# Shaping a minibinder for a nucleotidyltransferase domain

A tryptophan on a target loop marks this binding site, alongside a cluster of acidic side chains and a hydrophobic patch. The target is a polymerase beta nucleotidyltransferase domain-containing protein from Candidatus Gottesmanbacteria.

Target sequence: MNARTRKQQLQDELDRILPIIRDQYQPEKVFAYGSFANGVTHQWSDLDIAIVKKTNRKFLDRLQDVMMLAQSKIATEFVVYTPEEFEKMARDNYFVRDEIVEKGKLLYEKN

Starting minibinder, 91 residues: DDEEEEEEEEEEEAERFRERILRRLEHFEEFLAEDVKDDDDDEDEEALRLFRPMKQALLKKLDISDNLEDIYKIKRKIRFVLFMIILLAAQ

Predicted complex (target, then binder):
Amino acid sequence: MNARTRKQQLQDELDRILPIIRDQYQPEKVFAYGSFANGVTHQWSDLDIAIVKKTNRKFLDRLQDVMMLAQSKIATEFVVYTPEEFEKMARDNYFVRDEIVEKGKLLYEKN
Amino acid sequence: DDEEEEEEEEEEEAERFRERILRRLEHFEEFLAEDVKDDDDDEDEEALRLFRPMKQALLKKLDISDNLEDIYKIKRKIRFVLFMIILLAAQ
């Protein structure tokens, strides 16, 4: 019997949900961030995903949309920005700049 | 020496994780507050009204936490709280 490590469990889930998001939500960008993206995975690590999507939906509605679409089976946390929000925050917001842009991993970019 | 080094490394990781959770909660509140300003929706106002005291309670728990397991338990509570707020505000 072979038990998957937490890192492998998170990678398997990412491999499952990323195509769903890419093909059905069609965002401009998808990043992983947090401990998984930084290679420091331990027993309680989560999958942290940031999405850049052109949309007129309110902030909480976007989160609901992605959560319902992905139907994550492991603890996964989403945040969804419009391109305009993302550009502004990459300049002005420590969290977006440091954790997503600088330390995160770009998983998908449209085009 | 080896145990002390491992404790220092784990404490540094815990502090970075606590800070990341704090920044995420502040970030979430900022966006929730913008939704309230741009919309006359009572559900958005109710969501913000519920979020703020829950944020304060969660921050107090984070402040006294000192190991990764406890911090992750708090993050699970945060995820549940955020999920409930998302359901309330997203009609």

All structures are computed, and every shift in binding is a model's prediction rather than a measurement. Each round alters the best design so far, called the reference. Residues belong to the binder unless marked as the target's.

## Round 1

Problem: Rate R24H, F31S and E69D together as positive, negative or null for affinity.

Solution: Null, the model predicts, so the reference stays. In helix 1, His24 gives up salt bridges to target Asp48 and Glu77 and rests against target Phe95. Small Ser31 keeps only target Phe59 as a partner. In helix 3, Asp69 trades target Trp44 for a hydrogen bond to target His42. The new contacts may offset the losses.

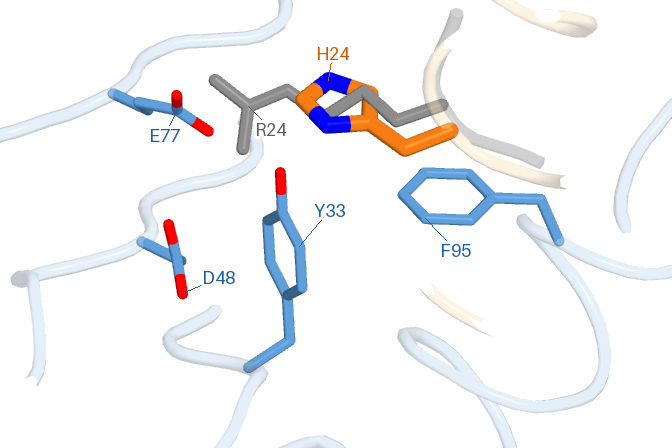
R24H, with the old side chain gray, the new one orange, and target Tyr33, Asp48, Glu77 and Phe95 blue. Throughout, dashed lines are the polar contacts of just the one model drawn; the description keeps to bonds found in a majority of the models.

## Round 2

Problem: What happens to binding in the variant with H27W, D39S and D44E?

Solution: It is predicted to stay put, and nothing is kept. Trp27 loses histidine's hydrogen bond to target Tyr81, but its larger ring reaches target Phe59 and Val79. Ser39, in a loop, swaps a salt bridge to target Lys58 for a hydrogen bond, while Glu44 preserves its own bridge there. These look like even trades.

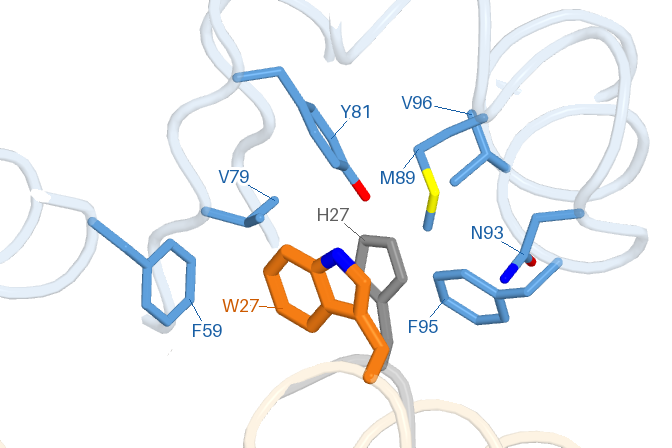
H27W among target Phe59, Val79, Tyr81, Met89 and Phe95.

## Round 3

Problem: Frankly, are F31Y and E69I bad news for binding?

Solution: No, the predicted news is neutral, and the reference stands. Tyr31 keeps the ring's contacts and adds hydrogen bonds to target Arg62, Glu85 and the Val80 backbone. These may only repay the cost of stripping water from its hydroxyl. Ile69 lies against target Trp44, as glutamate does.

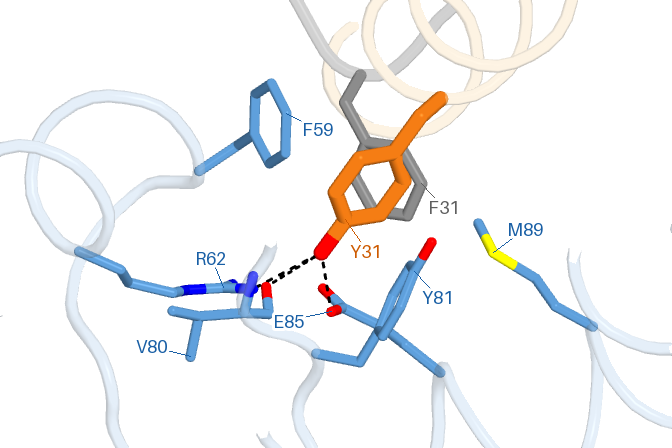
F31Y with target Phe59, Arg62, Val80, Tyr81 and Glu85.

## Round 4

Problem: After R23V, D39E and K75V, does the binder attach better than before?

Solution: No, it is predicted to attach less well, and the changes are dropped. The variant cannot be placed reliably. In the reference, Arg23 grazes target Tyr94 and Phe95, Asp39 pairs with target Lys58, and Lys75 in helix 3 bridges target Asp46 and Asp48. Losing that lysine's charge is one plausible cause.

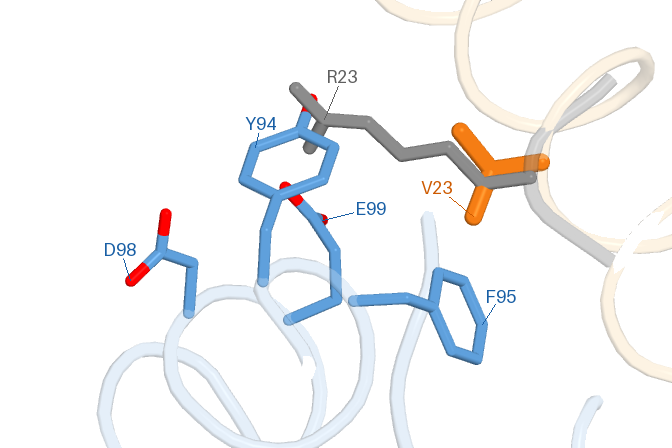
R23V near target Tyr94, Phe95, Asp98 and Glu99.

## Round 5

Problem: Do R20Q, E69P and I86S reduce the binder's hold on the target?

Solution: No, the modelled hold is about the same, and the reference remains. Gln20 largely withdraws from target Glu99, and Pro69 still meets target Trp44. Ser86, late in helix 3, leaves target Leu63, Gln64 and Met67 for target Leu60. The contacts do not explain why this costs so little.

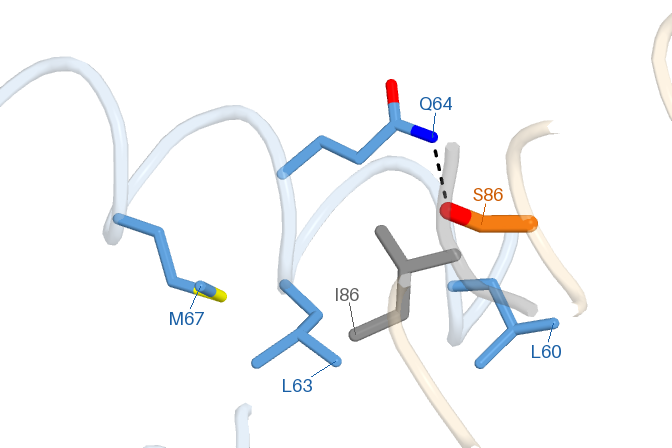
I86S beside target Leu60, Leu63, Gln64 and Met67.

## Round 6

Problem: Is this a worse binder than the reference after F31W, Y72F and F83L?

Solution: Yes, it is predicted to bind worse and is set aside. Its position on the target is uncertain. Tryptophan may crowd the space Phe31 fills among target Phe59, Tyr81, Glu85 and Met89. Phe72 lacks a hydroxyl for bonding to target His42, and Leu83 may cover target Met67 less well.

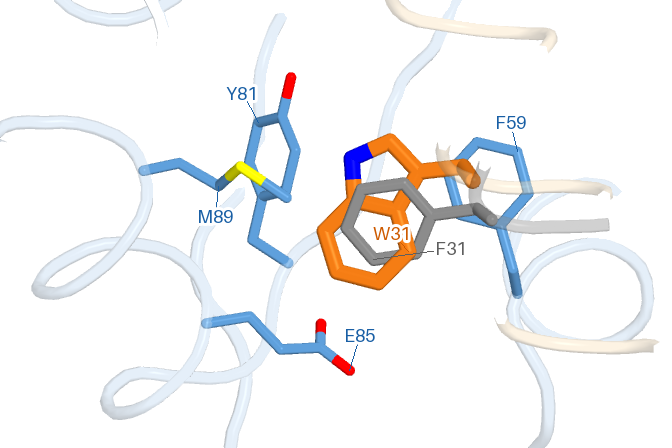
F31W with target Phe59, Tyr81, Glu85 and Met89.

## Round 7

Problem: Are L32Y, R76L and Q91Y together positive, negative or null for affinity?

Solution: Negative, by prediction, so none is kept. No trustworthy complex emerges to show why. In the reference, Leu32 sits against target Leu60, Arg76 against target Trp44, and terminal Gln91 just reaches target Asp61. Added bulk or lost positive charge could be responsible.

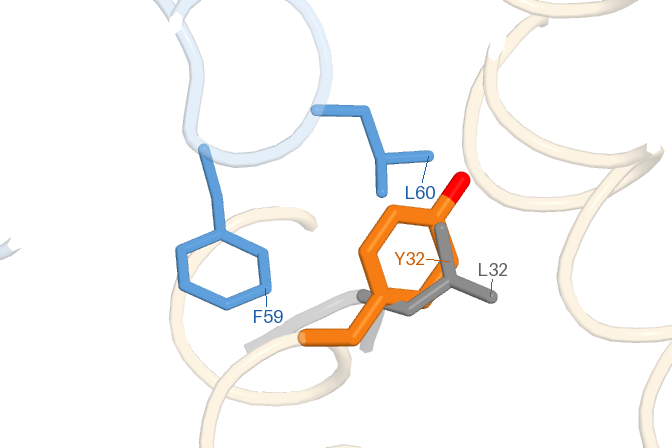
L32Y beside target Phe59 and Leu60.

## Round 8

Problem: What happens to binding with L68K and I85N?

Solution: It is expected to go down, so the reference holds. The model settles on no clear arrangement, and the old contacts explain little: Leu68 only brushes target His42, and Ile85 has no lasting target partner. Polar replacements might unsettle helix 3 itself.

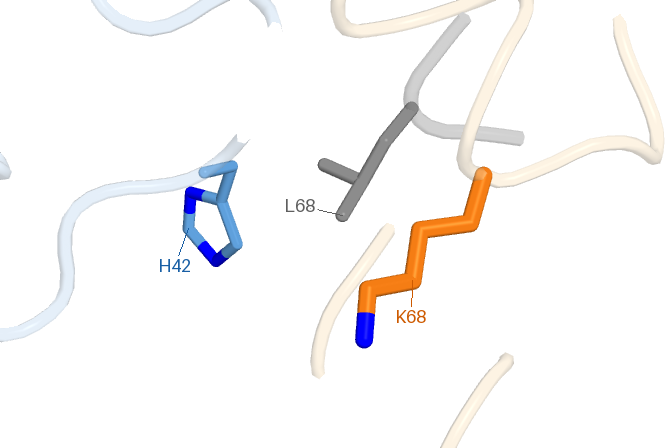
L68K near target His42.

## Round 9

Problem: Are F31M and E69A bad news for binding?

Solution: No, good news: predicted binding rises, and this becomes the reference. Met31 keeps target Phe59, Tyr81 and Met89 while releasing target Glu85, and Ala69 lets go of target Trp44. Elsewhere, Glu30 gains a hydrogen bond to target Asn93 and Lys75 a salt bridge to target Glu77. Flexible methionine may fit the patch better than a rigid ring, though neither change is tested alone.

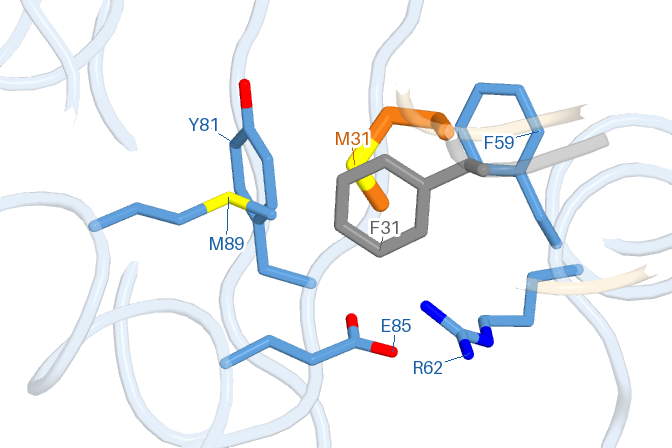
F31M among target Phe59, Tyr81, Glu85 and Met89.

## Round 10

Problem: Would you say the binder attaches better after D40N and A69K?

Solution: Yes, it is predicted to attach better, and both changes join the reference. Asn40, in a loop, gives up a faint contact with target Lys58. Lys69 regains target Trp44, and Arg76 adds a salt bridge to target Asp46. Both changes make the binder less negative, and a lysine can lie favorably along an aromatic ring; either effect may help.

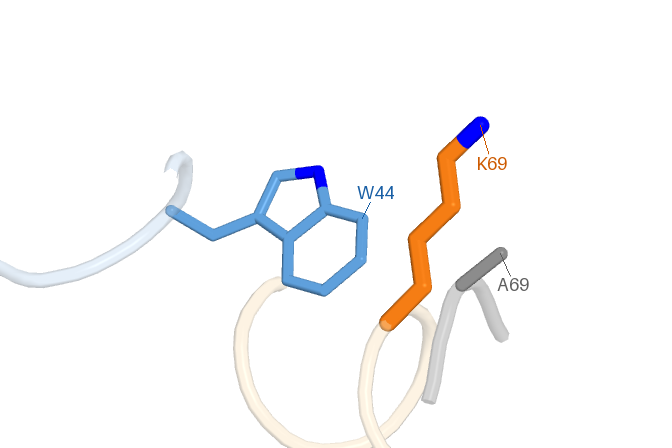
A69K beside target Trp44.

## Round 11

Problem: May I ask whether M31F and Y72Q reduce the binder's hold?

Solution: Yes, the computed hold is greatly reduced, and both are discarded. Phe31 again reaches target Glu85, while nearby Phe28 slips from target Val79 to target Leu60 and Leu32 loses target Phe59. Gln72 keeps target Trp44 but not target His42 or Ser45. Either the rearranged hydrophobic contacts or the thinner loop coverage could matter.

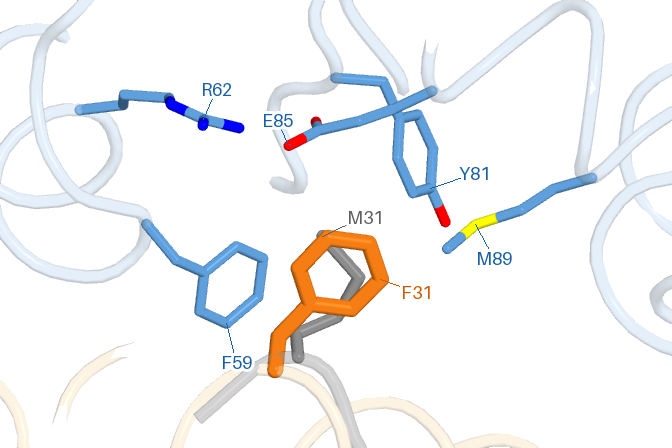
M31F with target Phe59, Tyr81, Glu85 and Met89.

## Round 12

Problem: Is the binder worse than the reference after F28N, D35W and R76E?

Solution: Yes, far worse in the prediction, so the reference stays. Asn28 surrenders most of phenylalanine's contact with target Phe59, Glu77 and Val79. Trp35 spreads over more surface but loses the hydrogen bond to the backbone of target Phe59. Glu76 leaves target Trp44 and Asp46, plausibly because an acid cannot replace arginine beside another acid.

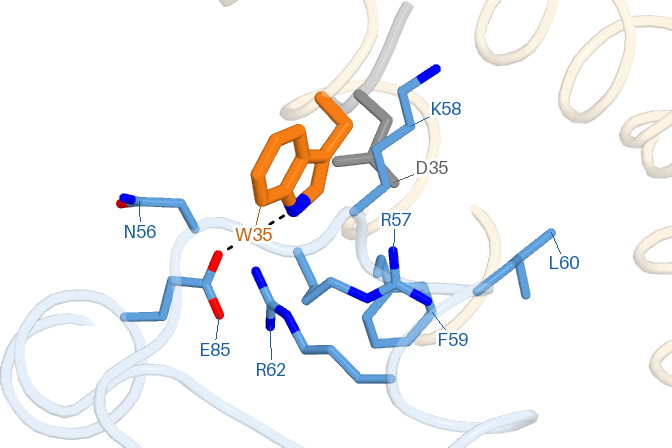
D35W among target Arg57, Lys58, Phe59, Arg62 and Glu85.

## Round 13

Problem: How would you rate H27F with D35F for affinity: positive, negative or null?

Solution: Strongly negative, the model predicts, and neither is kept. The bound geometry is unresolved. Phenylalanine's side chain can reproduce neither His27's hydrogen bond to target Tyr81 nor Asp35's to the backbone of target Phe59. Since round 2 tolerates losing the former, suspicion leans toward position 35.

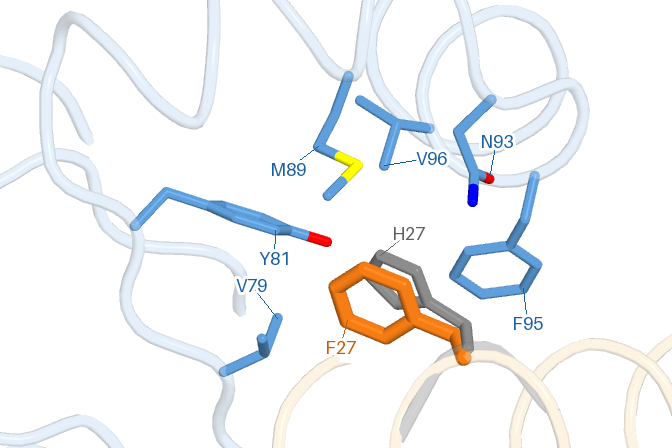
H27F near target Tyr81, Met89, Asn93 and Phe95.

## Round 14

Problem: What happens to binding with M31L, K75R and I78S?

Solution: It is predicted to fall sharply, leaving the reference in place. The contacts do not explain this. Leu31 keeps methionine's partners, and Arg75 bridges target Glu77 as well as target Asp46 and Asp48. Ser78 loses only a glancing touch on target Glu77, though removing isoleucine might weaken the binder's fold.

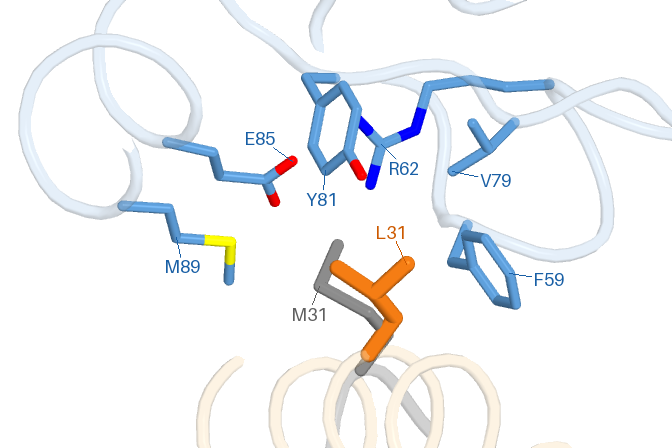
M31L among target Phe59, Val79, Tyr81 and Met89.

## Round 15

Problem: Honestly, are L82V and I86T bad news for binding?

Solution: Yes, predicted binding suffers, and both are dropped. Shorter Val82 nearly loses target Leu63, while Thr86 shifts from target Leu60 to target Leu63. Phe28 and Leu32 rearrange as in round 11. Because serine is tolerated at 86 in round 5, the shortening at 82 seems the likelier cause.

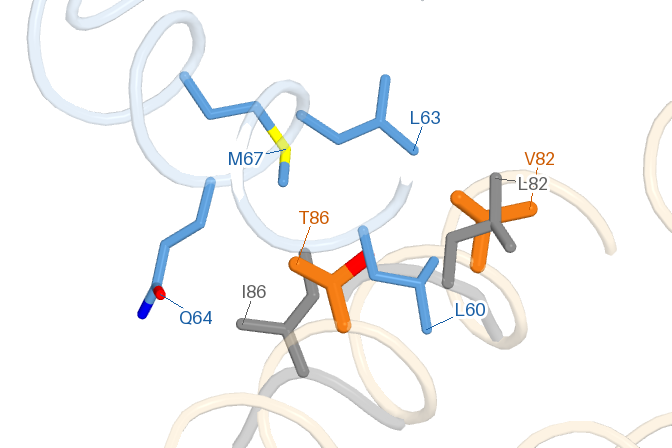
I86T and L82V beside target Leu60, Leu63, Gln64 and Met67.

## Round 16

Problem: After K75L and R79S, does the binder attach better than before?

Solution: No, it is predicted to attach far less well, and the reference stands. Leu75 forfeits the salt bridges to target Asp46 and Asp48. Ser79 leaves target Ala75 and hydrogen bonds to target Glu77, probably a poor exchange for positive charge facing this acidic cluster.

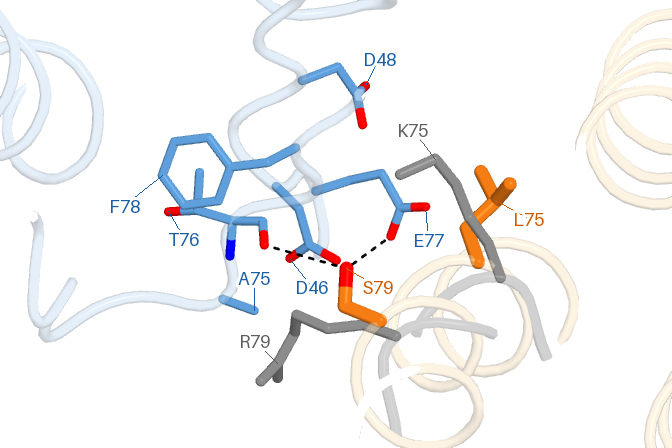
R79S and K75L with target Asp46, Asp48, Ala75 and Glu77.

## Round 17

Problem: Do R20E, Y72Q and I85L loosen the binder's hold?

Solution: No, the modelled hold becomes firmer, and all three enter the reference. Gln72 covers less of the target loop than tyrosine but now hydrogen bonds to target Asp46, which Lys75 releases. Glu20 sits beside like-charged target Glu99, while Arg24 gains a hydrogen bond to target Tyr33. Leu85, like isoleucine, only skims target Leu60. No single change can take the credit, but seeing Gln72 here suggests that Phe31 is the larger liability in round 11.

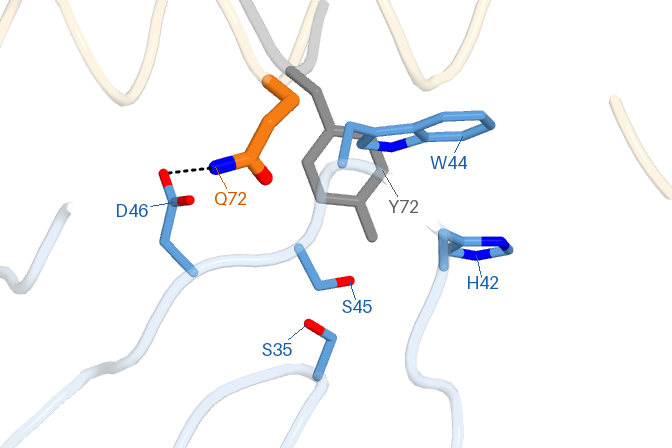
Y72Q with target His42, Trp44, Ser45 and Asp46.

## The final design

The best design comes from round 17 and is predicted to bind far better than the start. It carries R20E, F31M, D40N, E69K, Y72Q and I85L.

Final sequence: DDEEEEEEEEEEEAERFREEILRRLEHFEEMLAEDVKDDNDDEDEEALRLFRPMKQALLKKLDISDNLKDIQKIKRKIRFVLFMLILLAAQ

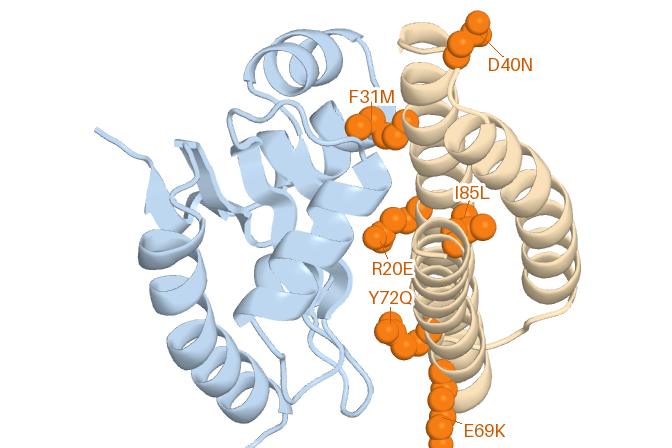
The final complex, with the target pale blue, the binder pale orange and side chains that differ from the start as orange spheres.

## What this target wants

Changes always come in groups here, so preferences at single positions are inferences.

Along helix 1, the predictions favor hydrophobic Phe28, Met31 and Leu32 around target Phe59, with His27 against target Tyr81. Methionine looks best at 31: serine and tyrosine appear in neutral variants, while tryptophan, leucine and a return to phenylalanine accompany losses. Small, acidic Asp35 bonds to the target backbone, and aromatic replacements accompany large predicted losses. Asp39, Asp41 and Asp44 complement target Lys58.

Along helix 3, the predictions favor Lys75 and Arg76 facing target Asp48 and Asp46, with Lys69 and Gln72 against target Trp44, although position 69 accepts many side chains. Hydrophobic Leu82, Phe83 and Ile86 cover the target helix bearing Leu63 and Met67.

The predictions argue against shortening Leu82 or putting polar residues at 28, 68, 78 or 85. Above all, they favor leaving Lys75 and Arg76 alone: every variant replacing either fares worse, even the one that keeps the charge.